# Computational notebook: a nanobody on a bacterial carrier domain

Target, a carrier domain-containing protein from Rhodobacterales: MSFHFDTIRTDVAQALFMAPDDIGMEDNLGDLGLDSMRIMTLVLGWQDKGLTANFLSFAEDQTLAAWKAAFDAQQTNDA

Starting binder, a nanobody: QVQLQQSGGGLVQAGGSLRLSCAASGRTDAILRMGWFRQAPGKEREFVGGIALITGKTTYADSVRGRFTISRDDAKATVYLQMNSLKPEDTAVYYCATLLDRALVGSDGDAVIWGQGTQVTVSS

Predicted structure:
């Protein structure tokens, strides 16, 4: 797939009114203002672009580090 | 219940400067960050910069870094975009926006509120 984690980082940054490099990998995204409704909207859009992980993967641990781990895991399985 | 009033804008020659203002009213205690976006004709809206209202920490898109500065009025929920060394490619409608803390405003409203927009035109 042509969908990259950089797309996720950039979309999150724009949703938070931040430059991508200013979001720490361990920052709690909910504390920064990325509420669950906004997360759901983003995830639906990423799924349209080829993300295979479901919304639950993004709802439980709301850090870029956790989201990158979930993203990398789906690529490793190549299912 | 947050309302935004933008002011500033207009026509300026390349190399010139302009300052935009964005004043928030209403439930301003719910504002986490304020940001500036712009949209040129025929292009997608793009992020320009933002500021966390409590800390004053700013962040900028690469295209404006070093030329644009965001500041805030410590007494009010008002932010400014100082635009220096303006180029014709900076020509766009500029929008301010707020990101609200949904824990404070509840689930029945939008977390993002947009200003009305203001035209900036940079002539060569």

The structures and the outcomes below are all computed by a structure prediction model; nobody has measured binding. Numbers simply count along each chain shown, so the nanobody's do not follow an antibody numbering scheme.

The site centers on a greasy patch of the target, L16, F17 and M18, where a helix runs into a loop. Acidic residues flank it, among them the target's D22 and D35, with M37 and R38 on a neighboring helix. In the starting pose, binder framework residues F37 and F47 and CDR3 residues A97, L99 and V112 all pack against the target's F17. Binder R33 (CDR1) hydrogen-bonds to the backbone of the target's L16 and L32. Binder T59 (CDR2) hydrogen-bonds to the target's D22 and to the backbone of its A19, and binder R102 (CDR3) forms a salt bridge with the target's D35. Each mutant below is compared with the working design, the best one so far.

## 1. R33→K, I54→R

The first mutant changes R33 in CDR1 to lysine and I54 in CDR2 to arginine. Carrying both changes, the binder is predicted to attach to the target more firmly, and it becomes the working design. K33 keeps the hydrogen bonds to the backbone of the target's L16 and L32, but now rests on the target's F17 instead of M18. Neither I54 nor R54 has a steady partner, and binder L99 loses its contact with the target's L16. Lysine preserves the positive charge, which probably explains why the bonds survive; the contacts do not show where the gain comes from, or which change brings it.

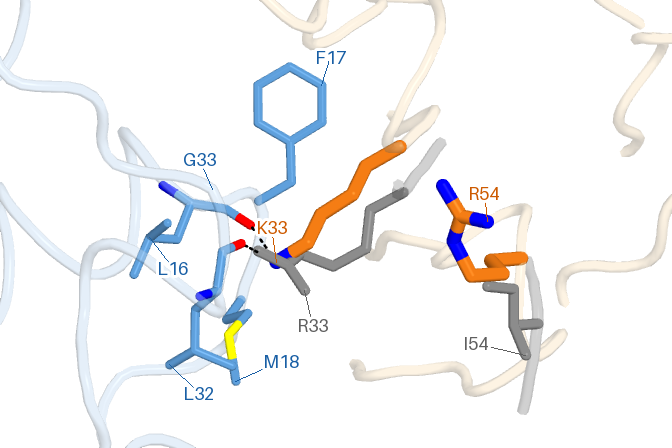
R33→K and I54→R near target residues L16, F17, M18, L32 and G33, with the old side chains in gray, the new ones in orange and the target's residues in blue. Throughout, dashed lines are the polar contacts of just the one model drawn; the description keeps to bonds found in a majority of the models.

## 2. R102→I

This mutant makes a single change in CDR3, R102 to isoleucine. Its affinity probably sinks below that of the working design, which stays as it was. R102 packs on the target's D35 and M37 and holds a salt bridge with D35. I102 keeps only the M37 contact. The likely reason is charge: isoleucine cannot answer the acidic D35.

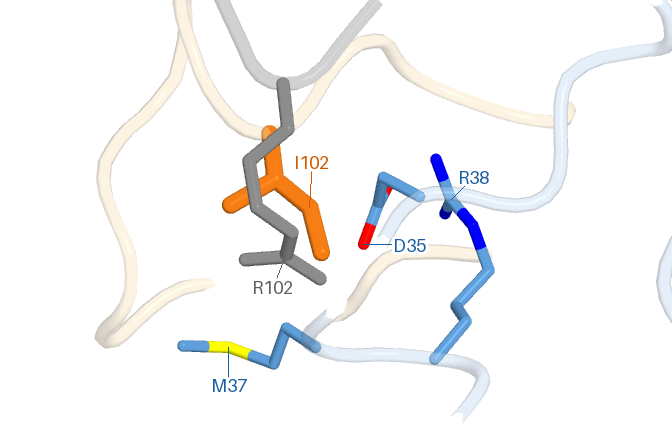
R102→I beside target residues D35, M37 and R38.

## 3. A97→F, R102→Y, S107→Y, V112→K

Four CDR3 changes arrive together: A97 to phenylalanine, R102 and S107 to tyrosine, and V112 to lysine. On the target, the prediction is a probable severe impairment, and the working design stands. Before the changes, A97 and V112 pack on the target's F17, R102 pairs with its D35, and S107 only grazes its M37. Afterward the model finds no placement it trusts, so the new contacts cannot be read. Lost charge at 102, added bulk at 97 and a charge set near F17 at 112 could each contribute, but nothing separates them.

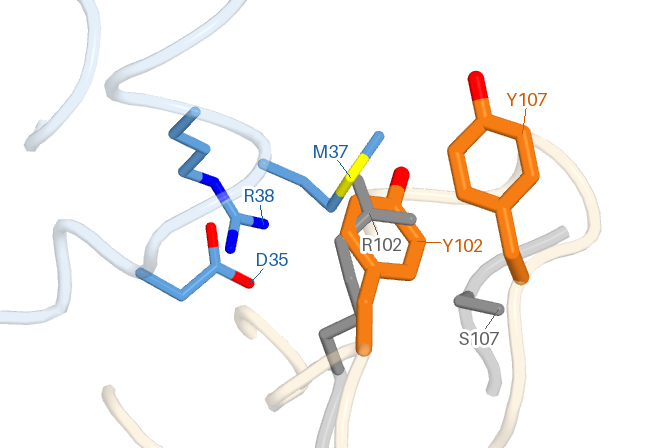
R102→Y and S107→Y near target residues D35, M37 and R38.

## 4. K33→I, T59→W, R102→H

Here K33 in CDR1 becomes isoleucine, T59 in CDR2 becomes tryptophan and R102 in CDR3 becomes histidine. Benchmarked against the working design, the mutant is ranked far lower for predicted binding and is set aside. The three original side chains supply hydrogen bonds to the backbone of the target's L16, L32 and A19, another to D22, and the salt bridge with D35. The mutant has no reliable pose to compare. Isoleucine cannot hydrogen-bond through its side chain and tryptophan is far larger than threonine, so lost polar contacts and crowding are both plausible causes.

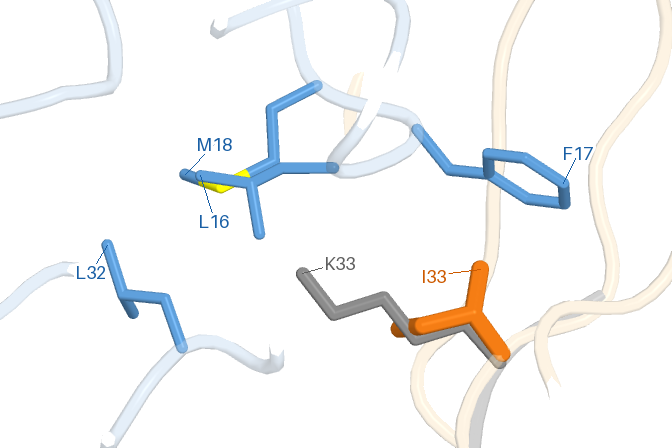
K33→I, with the mutant laid onto the earlier design's pose, near target residues L16, F17, M18 and L32.

## 5. G35→L, G50→E, T98→I, L99→R

This mutant changes G35 in CDR1 to leucine, G50 in CDR2 to glutamate, and T98 and L99 in CDR3 to isoleucine and arginine. Carrying all four, the binder is expected to attach to the target much less firmly, so the working design is kept. L99 packs on the target's F17, while G35, G50 and T98 make only slight contact with that same ring. No dependable pose emerges for the mutant. Two new charges and two larger side chains gather around one hydrophobic residue, which probably disturbs the fit, though no single change can be blamed.

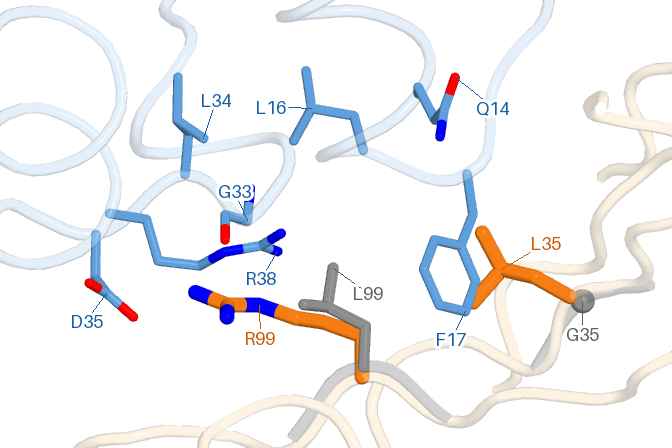
L99→R and G35→L, with the mutant laid onto the earlier design's pose, near target residues Q14, L16, F17, G33, L34, D35 and R38.

## 6. T59→E

One change in CDR2 turns T59 into glutamate. The mutant's predicted affinity probably sinks far below that of the working design, which is unchanged. T59 packs on the target's M18 and hydrogen-bonds to its D22 and to the backbone of its A19. With E59, the model no longer settles on a pose. Because this change stands alone, the loss belongs to it, and the likely reason is repulsion between the new negative charge and the target's acidic D22.

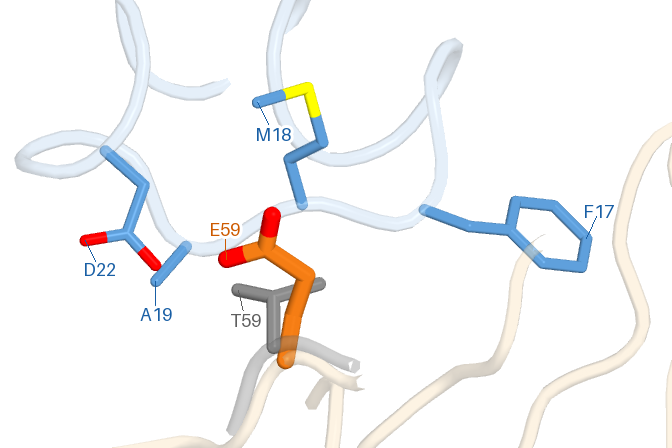
T59→E near target residues F17, M18, A19 and D22.

## 7. K33→R, A111→Y

K33 in CDR1 returns to the arginine of the starting design, and A111 in CDR3 becomes tyrosine. On the target, this is a probable large impairment by prediction, and the working design remains. K33 bonds to the backbone of the target's L16 and L32, while A111 just brushes its D35 and R38. The mutant's own contacts cannot be read with any trust. Since the starting design holds its pose with R33, the bulk of Y111 is the likelier problem, but the pair is not tested apart.

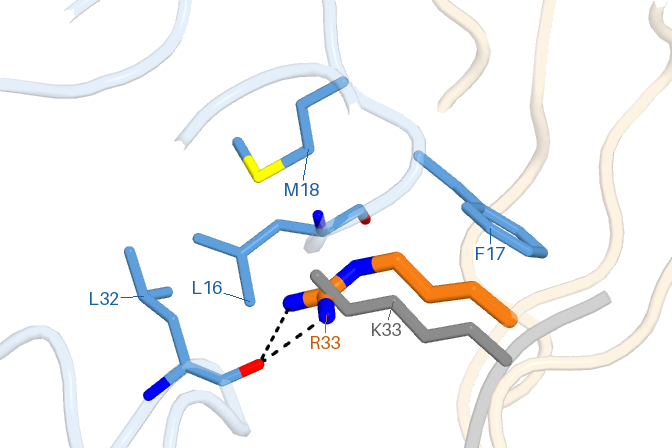
K33→R near target residues L16, F17, M18 and L32.

## 8. L32→E, L99→F

The binder's L32 in CDR1 becomes glutamate and L99 in CDR3 becomes phenylalanine. Benchmarked against the working design, this mutant is ranked lower for predicted binding and is not carried forward. F99 actually touches more of the target than L99 did: L16, G33 and R38 as well as F17. E32 loses the slight contact L32 had with the target's G33. A new negative charge close to the target's acidic D31 and D35 may cost more than the added packing returns, but with two changes that stays a guess.

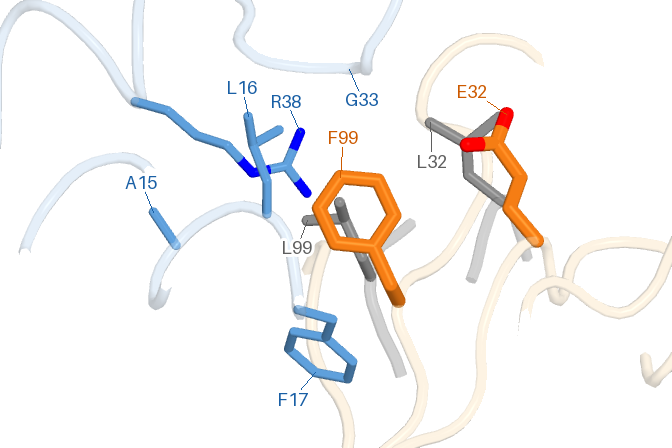
L99→F and L32→E near target residues A15, L16, F17, G33 and R38.

## 9. A97→K

A single CDR3 change makes A97 a lysine. Carrying it, the binder is predicted to attach to the target less firmly, and the working design holds. K97 still packs on the target's F17, as A97 does. Elsewhere, binder V112 loses its contact with F17, and binder R102 comes close to the target's R38, which has the same charge. Binder L100 gains a backbone hydrogen bond to R38. The lost packing and the crowding of positive charges probably outweigh that bond.

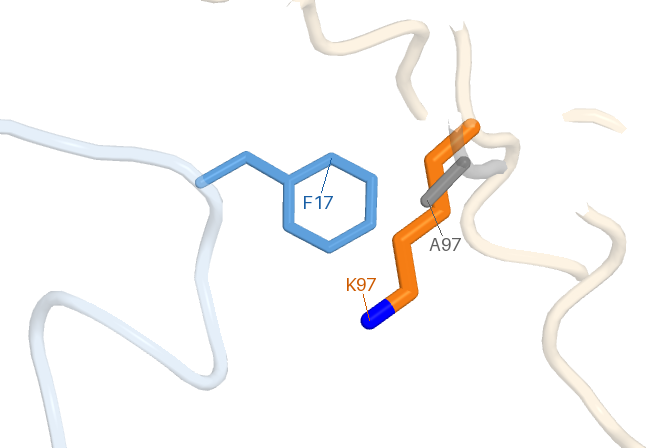
A97→K beside target residue F17.

## 10. L99→G, A111→N

Two CDR3 changes come together: L99 to glycine and A111 to asparagine. The mutant's affinity probably sinks far below the working design's, according to the model, and the design stays put. L99 packs on the target's F17, and A111 lies lightly against its D35 and R38. The mutant yields no pose worth reading. Glycine has no side chain to cover F17, a likely part of the loss, though the share due to N111 is unknown.

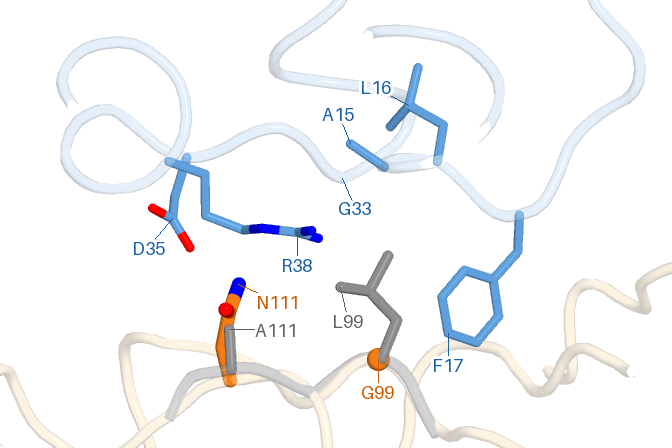
L99→G and A111→N, with the mutant laid onto the earlier design's pose, near target residues A15, L16, F17, G33, D35 and R38.

## 11. T59→S

Position 59 in CDR2 changes again, this time from threonine to serine and on its own. On the target, the prediction is a probable improvement, and S59 enters the working design. The listed contacts are identical before and after: packing on the target's M18, a hydrogen bond to its D22 and another to the backbone of its A19. Serine keeps the hydroxyl and is slightly smaller, which fits the preserved bonds, but the contacts do not explain the gain.

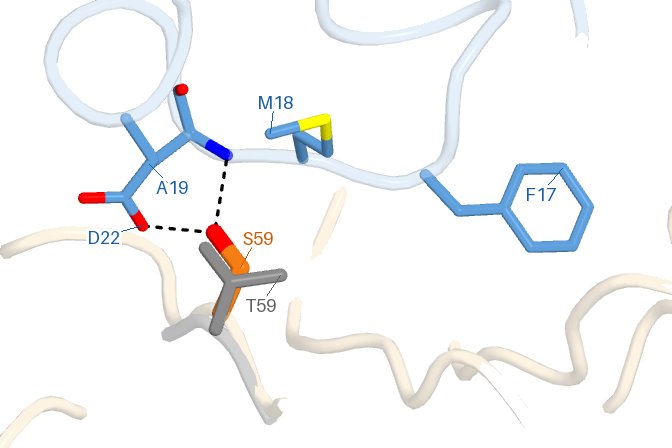
T59→S near target residues F17, M18, A19 and D22.

## 12. L32→V, S59→F, T98→V, S107→A

This mutant changes L32 in CDR1 to valine, S59 in CDR2 to phenylalanine, and T98 and S107 in CDR3 to valine and alanine. Benchmarked against the working design, it is ranked far lower for predicted binding and is dropped. F59 still packs on the target's M18 and D22, but both of serine's hydrogen bonds, to D22 and to the backbone of A19, are gone. Changes at the other three positions barely alter their light contacts, and binder L99 even gains the target's L16. The missing hydroxyl is the most visible loss and a probable cause, though not an isolated one.

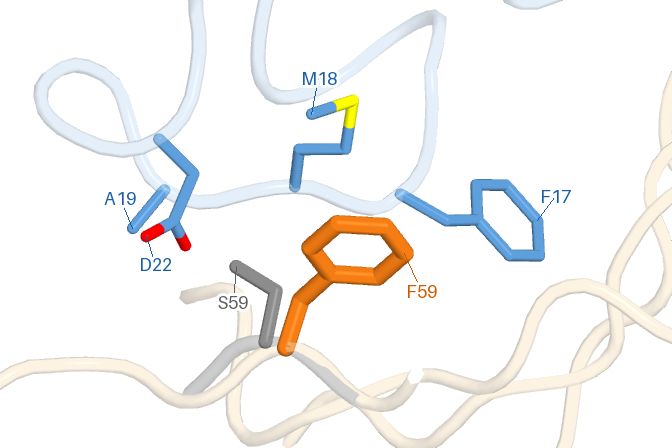
S59→F near target residues F17, M18, A19 and D22.

## 13. M34→V, T55→I, A97→K

M34 in CDR1 becomes valine, T55 in CDR2 becomes isoleucine and A97 in CDR3 becomes lysine. Carrying these changes, the binder is modelled as attaching to the target less firmly, and the working design stays. I55 gains packing on the target's D31, where T55 has no steady contact. V34 and K97 keep the contacts with F17 that M34 and A97 had. However, binder K33 loses its hydrogen bond to the backbone of the target's L32, and binder R102 no longer packs on D35. Those losses may outweigh the new packing, and A97→K is also unfavorable alone in mutant 9.

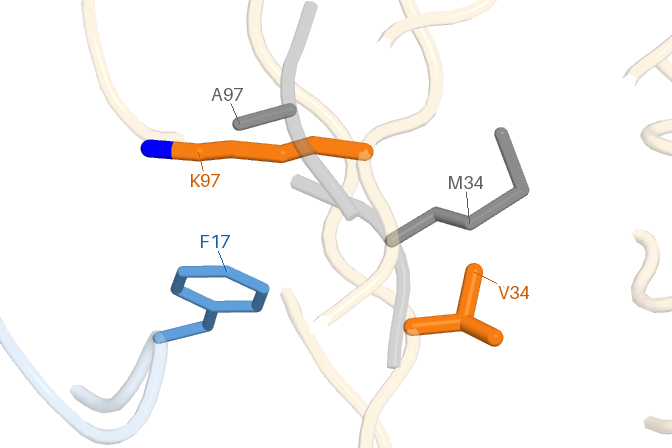
A97→K and M34→V beside target residue F17.

## 14. K33→V, M34→V, T55→I

The same M34→V and T55→I return, now with K33 in CDR1 changed to valine while A97 stays. The mutant's predicted affinity probably rises above that of the working design, and all three changes are adopted. V33 gives up the hydrogen bonds to the backbone of the target's L16 and L32 but still packs on F17. I55 packs on the target's D31 and L32, binder A52 also reaches L32, and binder R54 now packs on D31. The salt bridge between binder R102 and the target's D35 is lost. Added hydrophobic packing probably makes up for the lost polar contacts, but the credit belongs to the group.

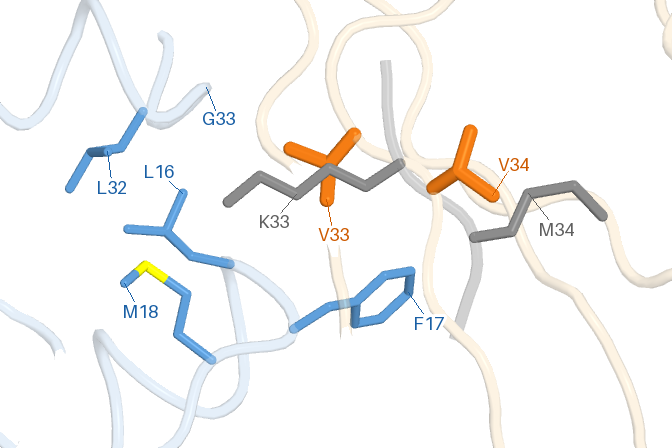
K33→V and M34→V near target residues L16, F17, M18, L32 and G33.

## 15. L32→Y, I55→H, S59→Y

L32 in CDR1 becomes tyrosine, I55 in CDR2 becomes histidine and S59 in CDR2 becomes tyrosine. On the target, the model gives a probable severe impairment, so none of these is kept. In the working design, L32 packs on the target's G33, I55 on its D31 and L32, and S59 on its M18 and D22 with both hydrogen bonds in place. No trustworthy pose replaces this one. Tyrosine is much bulkier than serine, so crowding at 59 is one plausible cause among three changes.

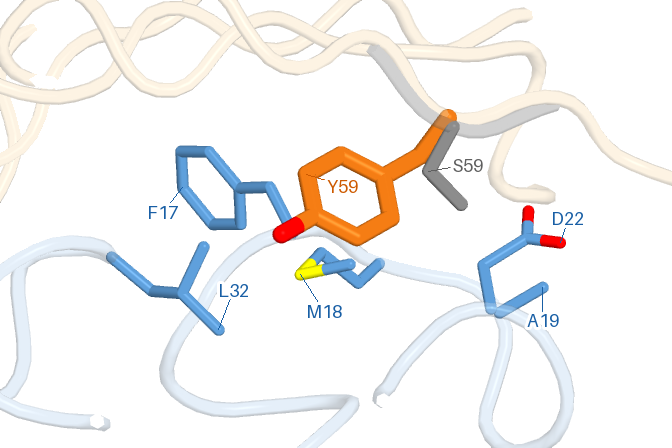
S59→Y, with the mutant laid onto the earlier design's pose, near target residues F17, M18, A19, D22 and L32.

## 16. L32→V, S59→G, S107→T

L32 in CDR1 becomes valine, S59 in CDR2 becomes glycine and S107 in CDR3 becomes threonine. Benchmarked against the working design, the mutant is ranked far lower for predicted binding, and the design does not move. V32 and T107 keep their predecessors' packing on the target's G33 and M37. G59 is left with faint contact to M18 and D22 and no hydrogen bonds. Binder R54 also trades its salt bridge with the target's D31 for a hydrogen bond to the backbone of G30. Removing the hydroxyl at 59 is probably a large part of the loss.

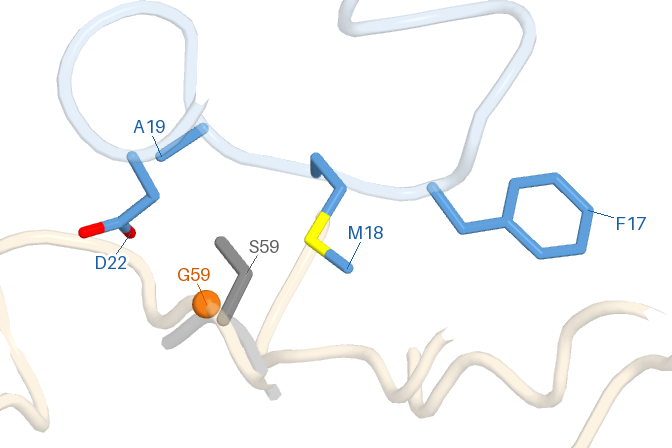
S59→G near target residues F17, M18, A19 and D22.

## 17. A97→K, L99→A

Two CDR3 changes are paired: A97 to lysine and L99 to alanine. Carrying them, the binder is predicted to attach to the target with about equal firmness, so the working design is retained. K97 packs on the target's F17 as A97 does. A99 keeps F17 but gives up L16 and R38, while binder V33 picks up L16. That exchange of packing may be why the result is level.

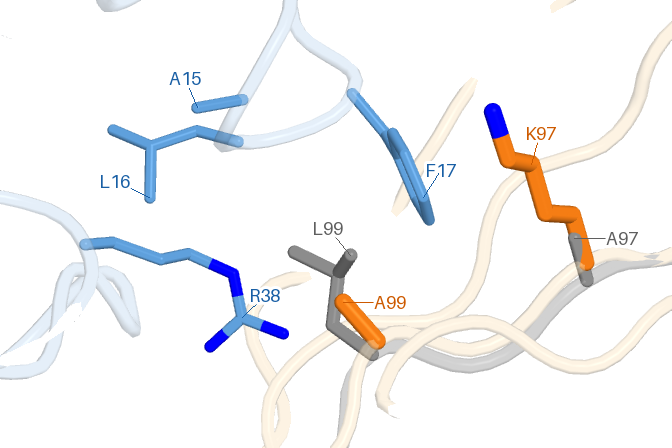
L99→A and A97→K near target residues A15, L16, F17 and R38.

## 18. A97→K, T98→I, L99→A, R102→I

The previous pair returns with two more CDR3 changes, T98 to isoleucine and R102 to isoleucine. The mutant's affinity probably rises above that of the working design, by prediction, and all four changes are taken in. K97 and A99 pack on the target's F17, and I98 touches it only lightly, as T98 does. I102 keeps the backbone hydrogen bond to the target's D35 and packs on M37 and R38. Binder L32 gains packing on D35. Unlike in mutant 2, there is no salt bridge at 102 left to lose, which may be why isoleucine is now acceptable. Since mutant 17 is level, the gain seems to need T98→I, R102→I or both.

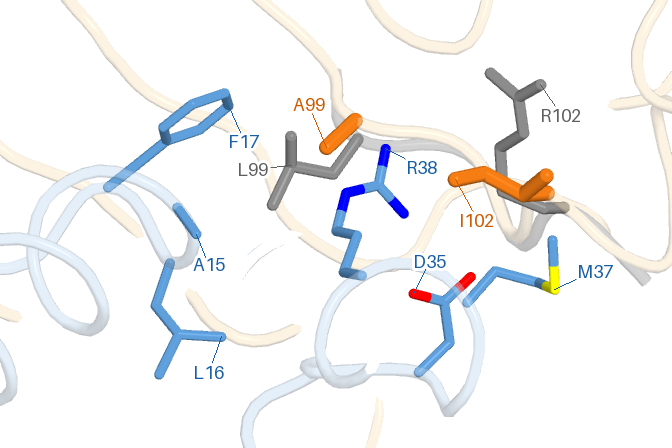
R102→I and L99→A near target residues A15, L16, F17, D35, M37 and R38.

## The final design

Mutant 18 is the overall best, predicted to bind far better than the starting design, with a confidently modelled interface.

Final binder: QVQLQQSGGGLVQAGGSLRLSCAASGRTDAILVVGWFRQAPGKEREFVGGIALRIGKTSYADSVRGRFTISRDDAKATVYLQMNSLKPEDTAVYYCKIALDIALVGSDGDAVIWGQGTQVTVSS

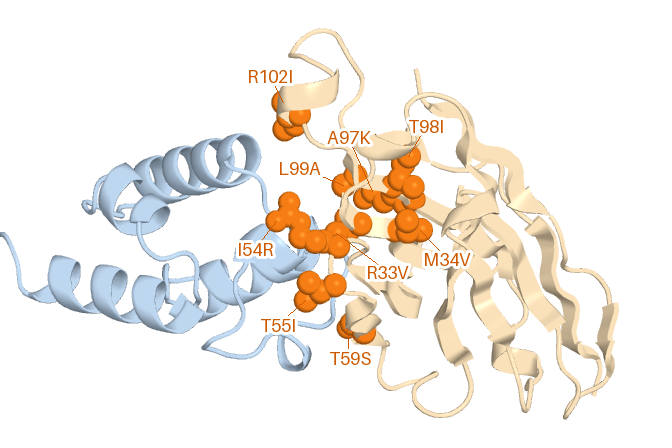
The whole final complex, with the target in pale blue, the binder in pale orange and the side chains that differ from the start as orange spheres.

## What this target wants from a binder

The predictions favor a hydrophobic surface over the target's F17, framed by polar contacts to its acidic residues. Binder F37 and F47 supply aromatic packing there and are never varied, so their importance is inferred from contacts alone.

Position 59 gives the clearest lesson. It wants a small side chain with a hydroxyl: serine is favored over threonine, and glutamate alone is very costly beside the target's D22. Tryptophan, phenylalanine, tyrosine and glycine all appear in mutants that do far worse, though always with other changes.

In CDR2, I55 packs on the target's D31 and L32, and R54 forms a salt bridge with D31. K57 and R65, never varied, do the same with D27 and D22. Basic side chains suit this acidic edge, and adding acid looks unwise.

Other positions depend on their surroundings. At 33, lysine and valine both occur in improved designs, so packing can stand in for hydrogen bonds, although isoleucine falls within a failing group. At 102, arginine is favored while it holds the salt bridge with the target's D35; once that is gone, isoleucine can belong to a better design. Lysine at 97 is unfavorable alone in the earlier design, yet level or better alongside alanine at 99. At 99, glycine and arginine appear only in failing combinations. Replacing A111 also coincides with large losses, so keeping it small is the cautious choice.